Mutating a nanobody against an archaeal DUF4332 protein

The target is a DUF4332 domain-containing protein from a Candidatus Bathyarchaeota archaeon, possibly a single domain of it: MEEEKPEVAAPKTFIELTKVKGIGPKWSERLRNAGVNSADELAKCNSKELAEKLGVSEKIVSRWIRNANEIVANK

The starting binder is a 117-residue nanobody: QVQLQESGGGLVQAGGSLRLSCAASGSTLGSHSVGWYRQAPGKQRELVAVIIEGDTSYADSVKGRFTISRDNAKNTVYLQMDSLRPEDTAVYYCNADGTGPEGGYYWGQGTQVTVSS

Predicted starting complex, target first:
Amino acid sequence: MEEEKPEVAAPKTFIELTKVKGIGPKWSERLRNAGVNSADELAKCNSKELAEKLGVSEKIVSRWIRNANEIVANK
Amino acid sequence: QVQLQESGGGLVQAGGSLRLSCAASGSTLGSHSVGWYRQAPGKQRELVAVIIEGDTSYADSVKGRFTISRDNAKNTVYLQMDSLRPEDTAVYYCNADGTGPEGGYYWGQGTQVTVSS
């Protein structure tokens, strides 16, 4: 059995939250605690539900979702 | 590596206005979520307003009275505070969260706002 370098798992569908413009260590931790673990997941979130969980406006969450979609779309 | 410096605090009568500034050095704020938080004596720090690019969010207690904005050329974020009330009395902190040159989560030192009745 050959050992190979581990490939980045499913690079098409897993992009770290901190690659999303406007999301650094604080907001990525808050998002993970709310059950959102990647930019791919964030891109598919319901903005109203997530805003309620995070205690911010839907406009801010929609901005994050838009930024996440831009990154996902380039993959 | 990012340094944030607040200014513009002070004493003002109820109904008055102040504009707070949060100037950044060391890196640009273009990719950061920039927020204003406040902490009154004996209370926990609370989010007042946040801006990401051109989109904003406000705490319910300040909607319609406070406006957050940014000037990318000056690398500065502002909080315009109008119709101030005694309950707005607090230390106001600027915060940046983003992926800048070393990544990070940064706070300023705070500026006192006191609203007299």
């Amino acid at each position: 059995m050959e050992e190979e370098k581990p490939e980045v798992a499913a690079p098409k569908t897993f992009i770290e939250l901190t690659k999303v413009k406007g999301i650094g260590p604080k907001w990525s931790e808050r998002l993970r605690n709310a059950g959102v673990n990647s930019a791919d997941e964030l891109a598919k979130c319901n903005s109203k539900e997530l805003a309620e969980k995070l205690g911010v406006s839907e406009k801010i969450v929609s901005r994050w979702i838009r930024n996440a979609n831009e990154i996902v779309a380039n993959k | 590596q990012v340094q944030l410096q607040e200014s513009g605090g002070g004493l003002v009568q109820a109904g008055g206005s102040l504009r707070l500034s949060c100037a950044a050095s060391g890196s640009t704020l273009g990719s950061h979520s920039v927020g204003w938080y406040r902490q009154a004596p004996g209370k926990q720090r609370e989010l007042v307003a946040v801006i990401i690019e051109g989109d904003t969010s406000y705490a319910d207690s300040v909607k319609g009275r406070f406006t957050i904005s940014r000037d990318n050329a000056k690398n500065t974020v502002y909080l315009q505070m109008d119709s101030l009330r005694p309950e707005d009395t607090a230390v106001y902190y600027c915060n940046a969260d983003g992926t800048g040159p070393e990544g990070g989560y940064y706070w300023g030192q705070g500026t006192q706002v006191t609203v007299s009745s």

The target's site combines helical residues (Thr18, Pro25 to Trp27, Lys59, Ile60, Arg63, Trp64) with loops spanning Lys21 to Gly24 and Gly55 to Ser57. Nanobody numbering is sequential, and each round mutates the best design so far, called the parent sequence. All structures and shifts in binding come from computation, with no measurement to confirm them.

What do Asn95Gln and Thr99Ser do together in CDR3?

Prediction: The pair is neutral, so the parent sequence stays. Gln95 rests against target Lys26, which asparagine only grazes. Ser99 trades packing on target Thr18 for a hydrogen bond to the Val20 backbone.

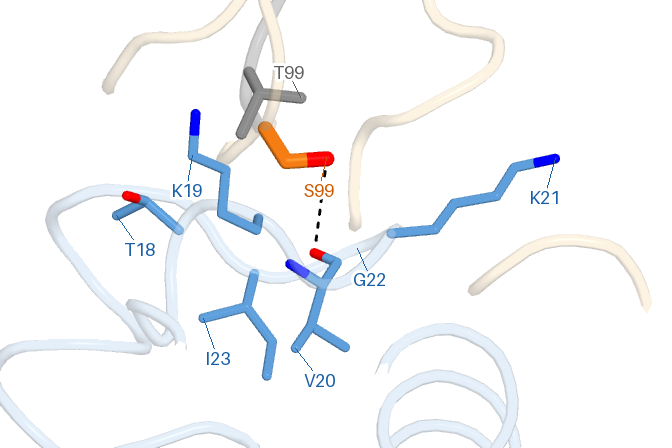
Thr99Ser near target Thr18 to Ile23, with the old side chain gray, the new one orange and the target blue. These views use one predicted model apiece and draw its polar contacts as dashes; the text goes by what most predictions agree on, which may be fewer bonds.

How does Asp97Thr in CDR3 fare?

Prediction: It ranks far worse. Asp97 nestles against target Gly24, Lys26 and Trp27 and hydrogen-bonds to their backbone, while the variant has no reliable placement. A carboxylate suits the exposed amides at a helix's start, and neutral, branched threonine probably cannot replace it.

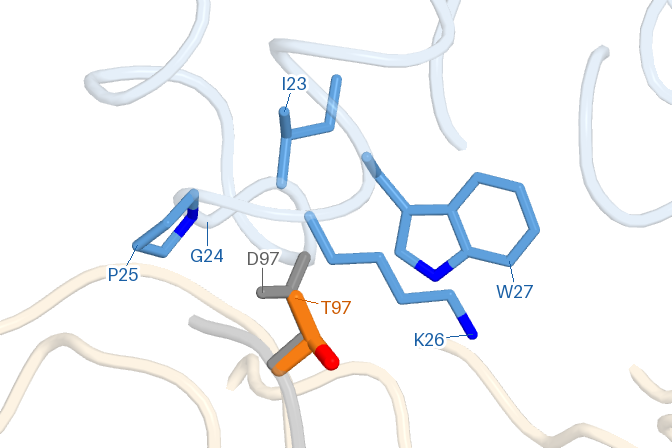
Asp97Thr, laid onto the parent's pose, beside target Ile23 to Trp27.

What follows from Glu53Asp in CDR2?

Prediction: The modelled interaction gets weaker. Glu53 lies against target Lys21 and Arg63, salt-bridging Arg63 and hydrogen-bonding to Asn67. The shorter aspartate pairs with both positive residues but loses the packing and the Asn67 bond. Binder Val50 and Ile52 also lose packing, which may outweigh the added charge pairing.

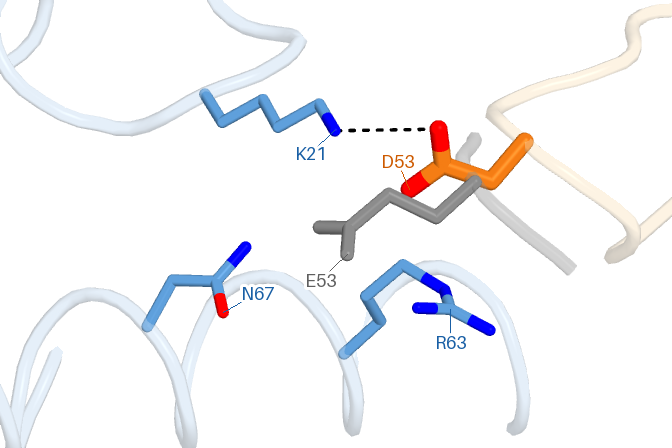
Glu53Asp with target Lys21, Arg63 and Asn67.

What is the effect of Ile52Trp in CDR2?

Prediction: This mutation is expected to be deleterious. Ile52 sits against target Ile60, Arg63 and Trp64, whereas the tryptophan variant cannot be positioned with confidence. Its rings may be too bulky for this largely hydrophobic spot.

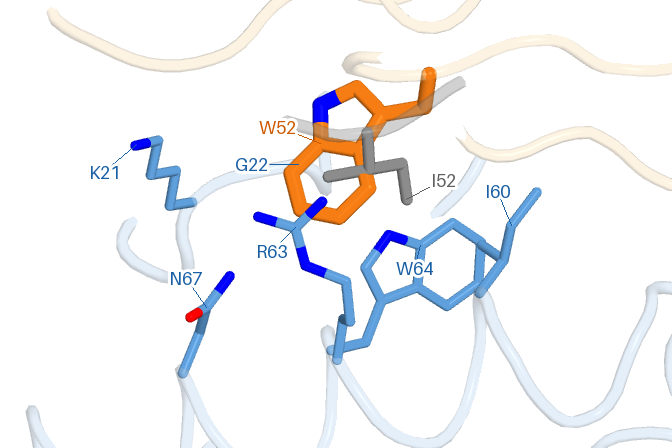
Ile52Trp among target residues including Ile60, Arg63 and Trp64.

Where does Gly98Lys in CDR3 rank?

Prediction: It ranks worse. Like glycine, lysine only brushes target Gly24 and Pro25. Binder Ser33 switches its hydrogen bond from target Gly22 to Trp27, Val50 leaves target Ile60, and Glu53 loses target Asn67. Added positive charge may be unwelcome at this lysine-rich site.

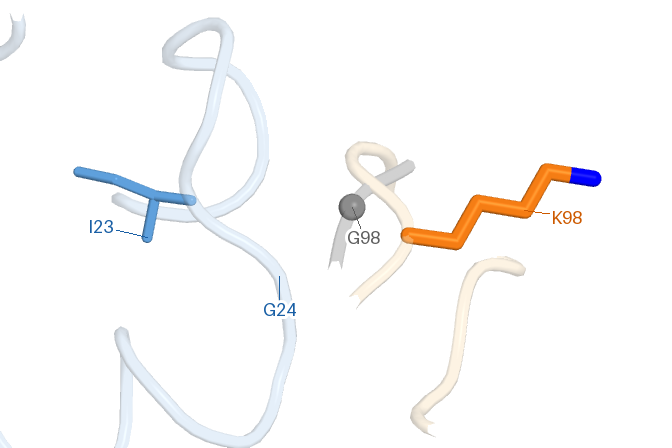
Gly98Lys beside target Ile23 and Gly24.

What happens with Ser57Gln in CDR2?

Prediction: A weaker modelled interaction results, with an uncertain binding arrangement. The binder's Ser57 hydrogen-bonds to the side chain and backbone of the target's own Ser57 and touches its Ile60. Glutamine is plausibly too long for such a close fit.

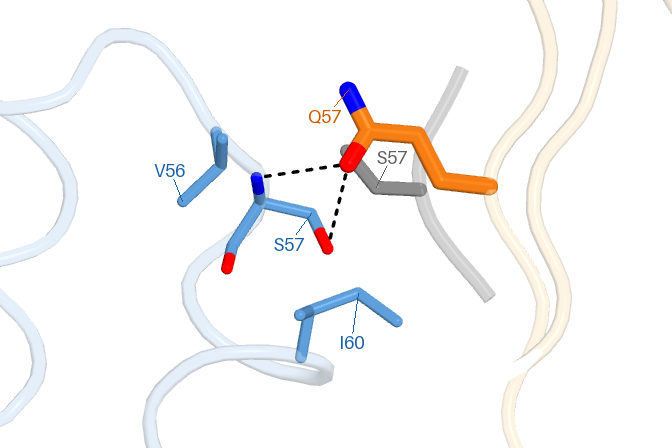
Ser57Gln facing target Val56, Ser57 and Ile60.

How do Ser33Gly in CDR1 and Ser57Ala in CDR2 combine?

Prediction: The variant ranks far worse and has no dependable pose. It lacks the hydroxyls that bond to target Gly22 and Ser57, respectively. That is a likely cause, though neither mutation can be blamed individually.

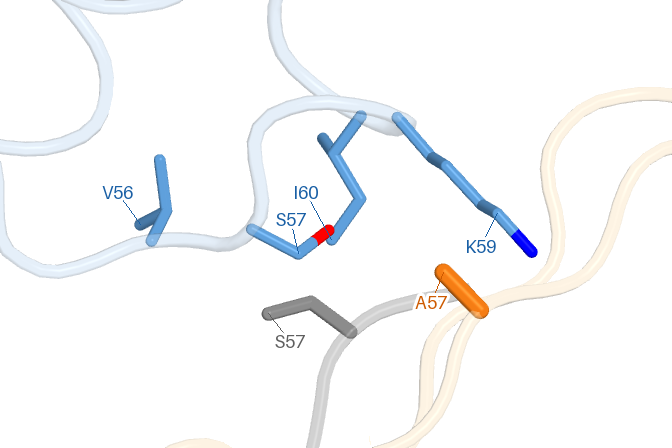
Ser57Ala near target Val56, Ser57, Lys59 and Ile60.

What does Gly98Leu do in CDR3?

Prediction: The modelled interaction gets stronger, and Leu98 joins the parent sequence. Leucine itself only skims target Gly24 and Pro25. Binder Ser31 and Ser33 give up hydrogen bonds to target Gly22, and Val50 leaves target Ile60. In exchange, binder Ser33 and Ile52 engage target Trp27, and Tyr37 bonds to target Arg30. Lysine causes some of the same shifts, so leucine's advantage may lie in shaping the loop without adding charge.

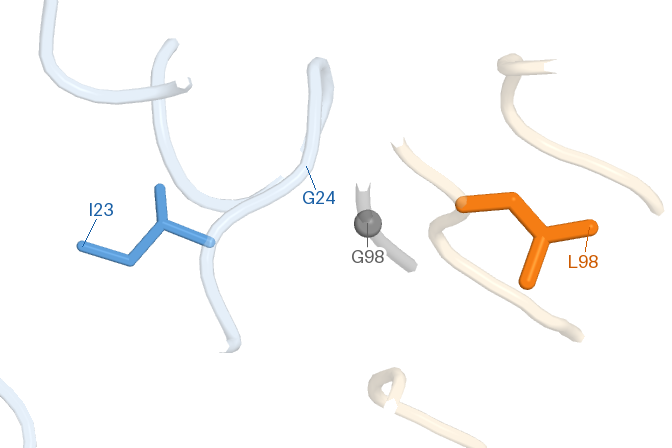
Gly98Leu beside target Ile23 and Gly24.

How does Tyr105Glu in CDR3 compare?

Prediction: It ranks better and is carried forward. Glutamate keeps tyrosine's contact with target Lys26 but drops its hydrogen bond to Arg30. Framework Tyr37 moves its bond from Arg30 to Lys26, and binder Asn95 settles against that lysine. Negative charge may suit this positive patch, although no salt bridge appears.

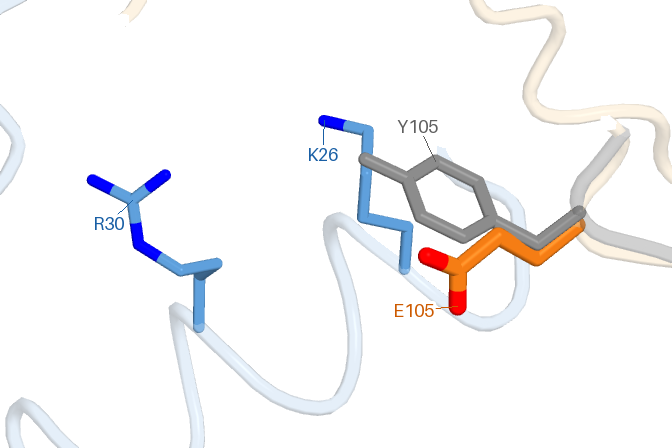
Tyr105Glu with target Lys26 and Arg30.

What comes of Ser33Trp in CDR1?

Prediction: The mutation is predicted to be deleterious. Serine's hydrogen bond to target Trp27 gives way to packing against Trp27, Val56 and Trp64. Binder Ile52 shifts from target Trp27 toward Arg63, and Thr56 swaps its backbone bond from target Ser57 to Lys59, suggesting that the large ring displaces CDR2.

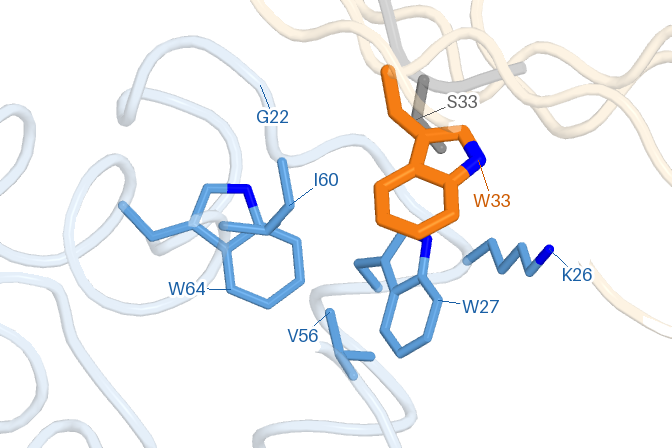
Ser33Trp among target residues including Trp27, Val56 and Trp64.

What about Asp97Glu in CDR3?

Prediction: The modelled interaction becomes much weaker. Glutamate retains the backbone bonds to target Gly24, Lys26 and Trp27, losing only packing on Pro25, while binder Asn95 slips off Lys26. These modest changes do not explain so large a drop, though the extra length may strain the fit.

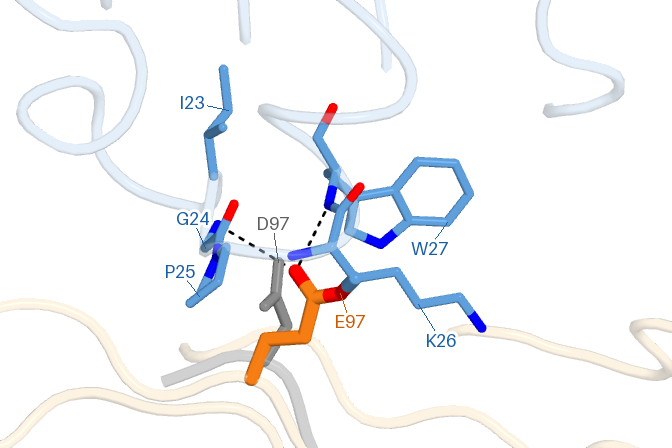
Asp97Glu beside target Ile23 to Trp27.

How do Glu53Ser in CDR2 and Gly103Ala in CDR3 fare together?

Prediction: The pair ranks better, and both enter the parent sequence. Ser53 hardly reaches target Lys21 and Arg63, giving up glutamate's salt bridge and its Asn67 bond. Position 103 has no persistent target contact before or after. The contacts leave the gain unexplained, and neither mutation can claim it alone.

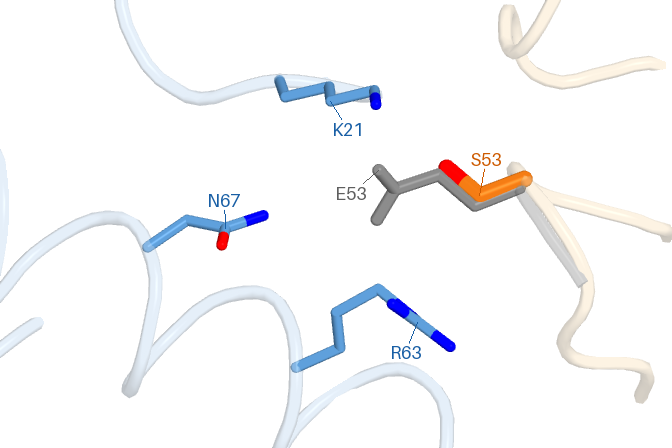
Glu53Ser with target Lys21, Arg63 and Asn67.

What do Ser31Gly in CDR1 and Thr99Ser in CDR3 produce?

Prediction: The ranking is essentially unchanged, and neither is kept. Position 31 stays marginal near target Gly22, while Ser99 leans on target Ile23, which threonine only brushes. Gains elsewhere, such as binder Leu47 meeting target Trp27, may offset losses such as Asn95's bond to target Lys26.

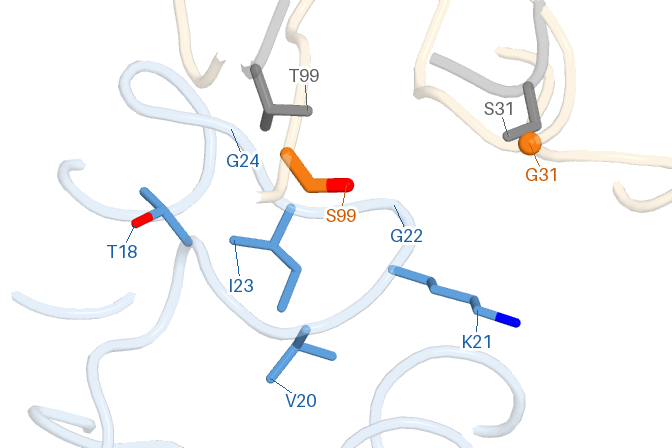
Thr99Ser and Ser31Gly near target Thr18 and Val20 to Gly24.

What is the result of Ser57Leu in CDR2 with Asp97Thr in CDR3?

Prediction: The combination is expected to be strongly deleterious, and no trustworthy pose emerges. It removes the serine bonded to target Ser57 and the aspartate bonded to Gly24, Lys26 and Trp27. Asp97Thr is very damaging alone, so leucine's share is unknown.

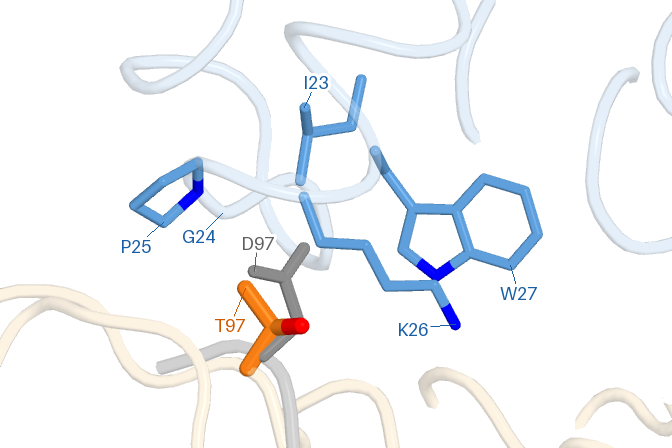
Asp97Thr, overlaid on the parent's pose, near target Ile23 to Trp27.

Where do Ile52Arg and Thr56Asn in CDR2 leave the design?

Prediction: It ranks far worse, with its placement in doubt. In the parent sequence, Ile52 fits among target Gly22, Trp27, Ile60 and Trp64, and Thr56 bonds through its backbone to target Ser57. Burying arginine's charge there is probably costly, but the mutations are not separated.

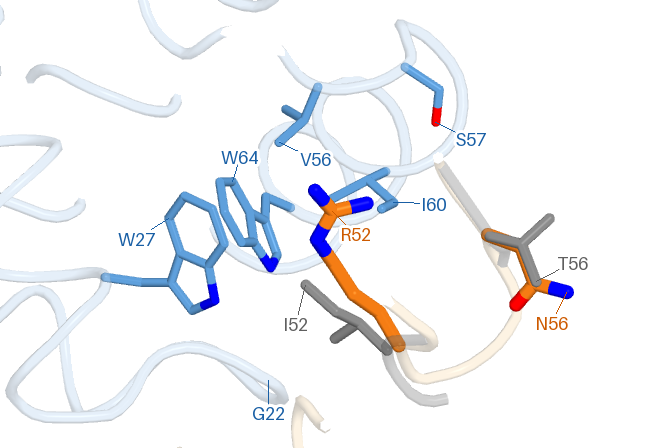
Ile52Arg and Thr56Asn, laid onto the parent's pose, with target residues including Trp27, Ser57, Ile60 and Trp64.

How do Ser53Ile in CDR2 and Gly104Tyr in CDR3 affect things?

Prediction: They weaken the modelled interaction and are dropped. Ile53 presses against target Lys21, Gly22 and Arg63, where serine makes little contact, and Tyr104, like glycine, only grazes target Pro25. Binder Tyr37 and Asn95 lose their hydrogen bonds to target Lys26, perhaps costing more than the new packing returns.

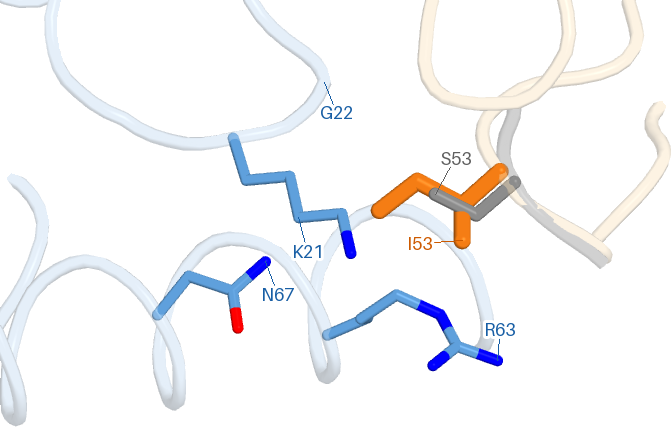
Ser53Ile with target Lys21, Gly22, Arg63 and Asn67.

The best design overall carries Glu53Ser, Gly98Leu, Gly103Ala and Tyr105Glu, ranks far better than the start, and has a confidently predicted interface: QVQLQESGGGLVQAGGSLRLSCAASGSTLGSHSVGWYRQAPGKQRELVAVIISGDTSYADSVKGRFTISRDNAKNTVYLQMDSLRPEDTAVYYCNADLTGPEAGEYWGQGTQVTVSS

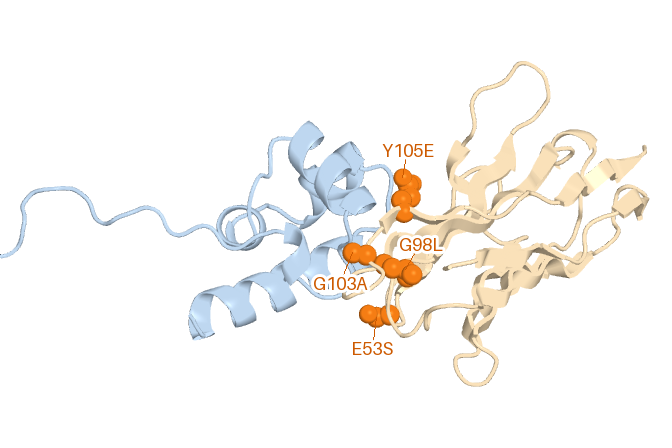
The final complex, with the target pale blue, the binder pale orange and the mutated side chains as orange spheres.

What does this target want from a binder?

The predictions favor aspartate at binder position 97, bonded to the backbone of target Gly24, Lys26 and Trp27. They also favor a medium-sized hydrophobic residue, Ile52, against target Trp27, Ile60 and Trp64, with small hydroxyl-bearing serines at 33 and 57. Binder Tyr37, Asn95 and Glu105 surround target Lys26, while Asp55 pairs with target Arg63 and the Thr56 backbone bonds to target Ser57. Leucine is preferred at 98 despite little direct contact, and Ser53 and Ala103 are supported only as a pair.

The predictions argue against threonine or glutamate at 97, tryptophan at 33 or 52, glutamine at 57, aspartate at 53 and lysine at 98. Extra packing or another salt bridge does not by itself make a design rank better here.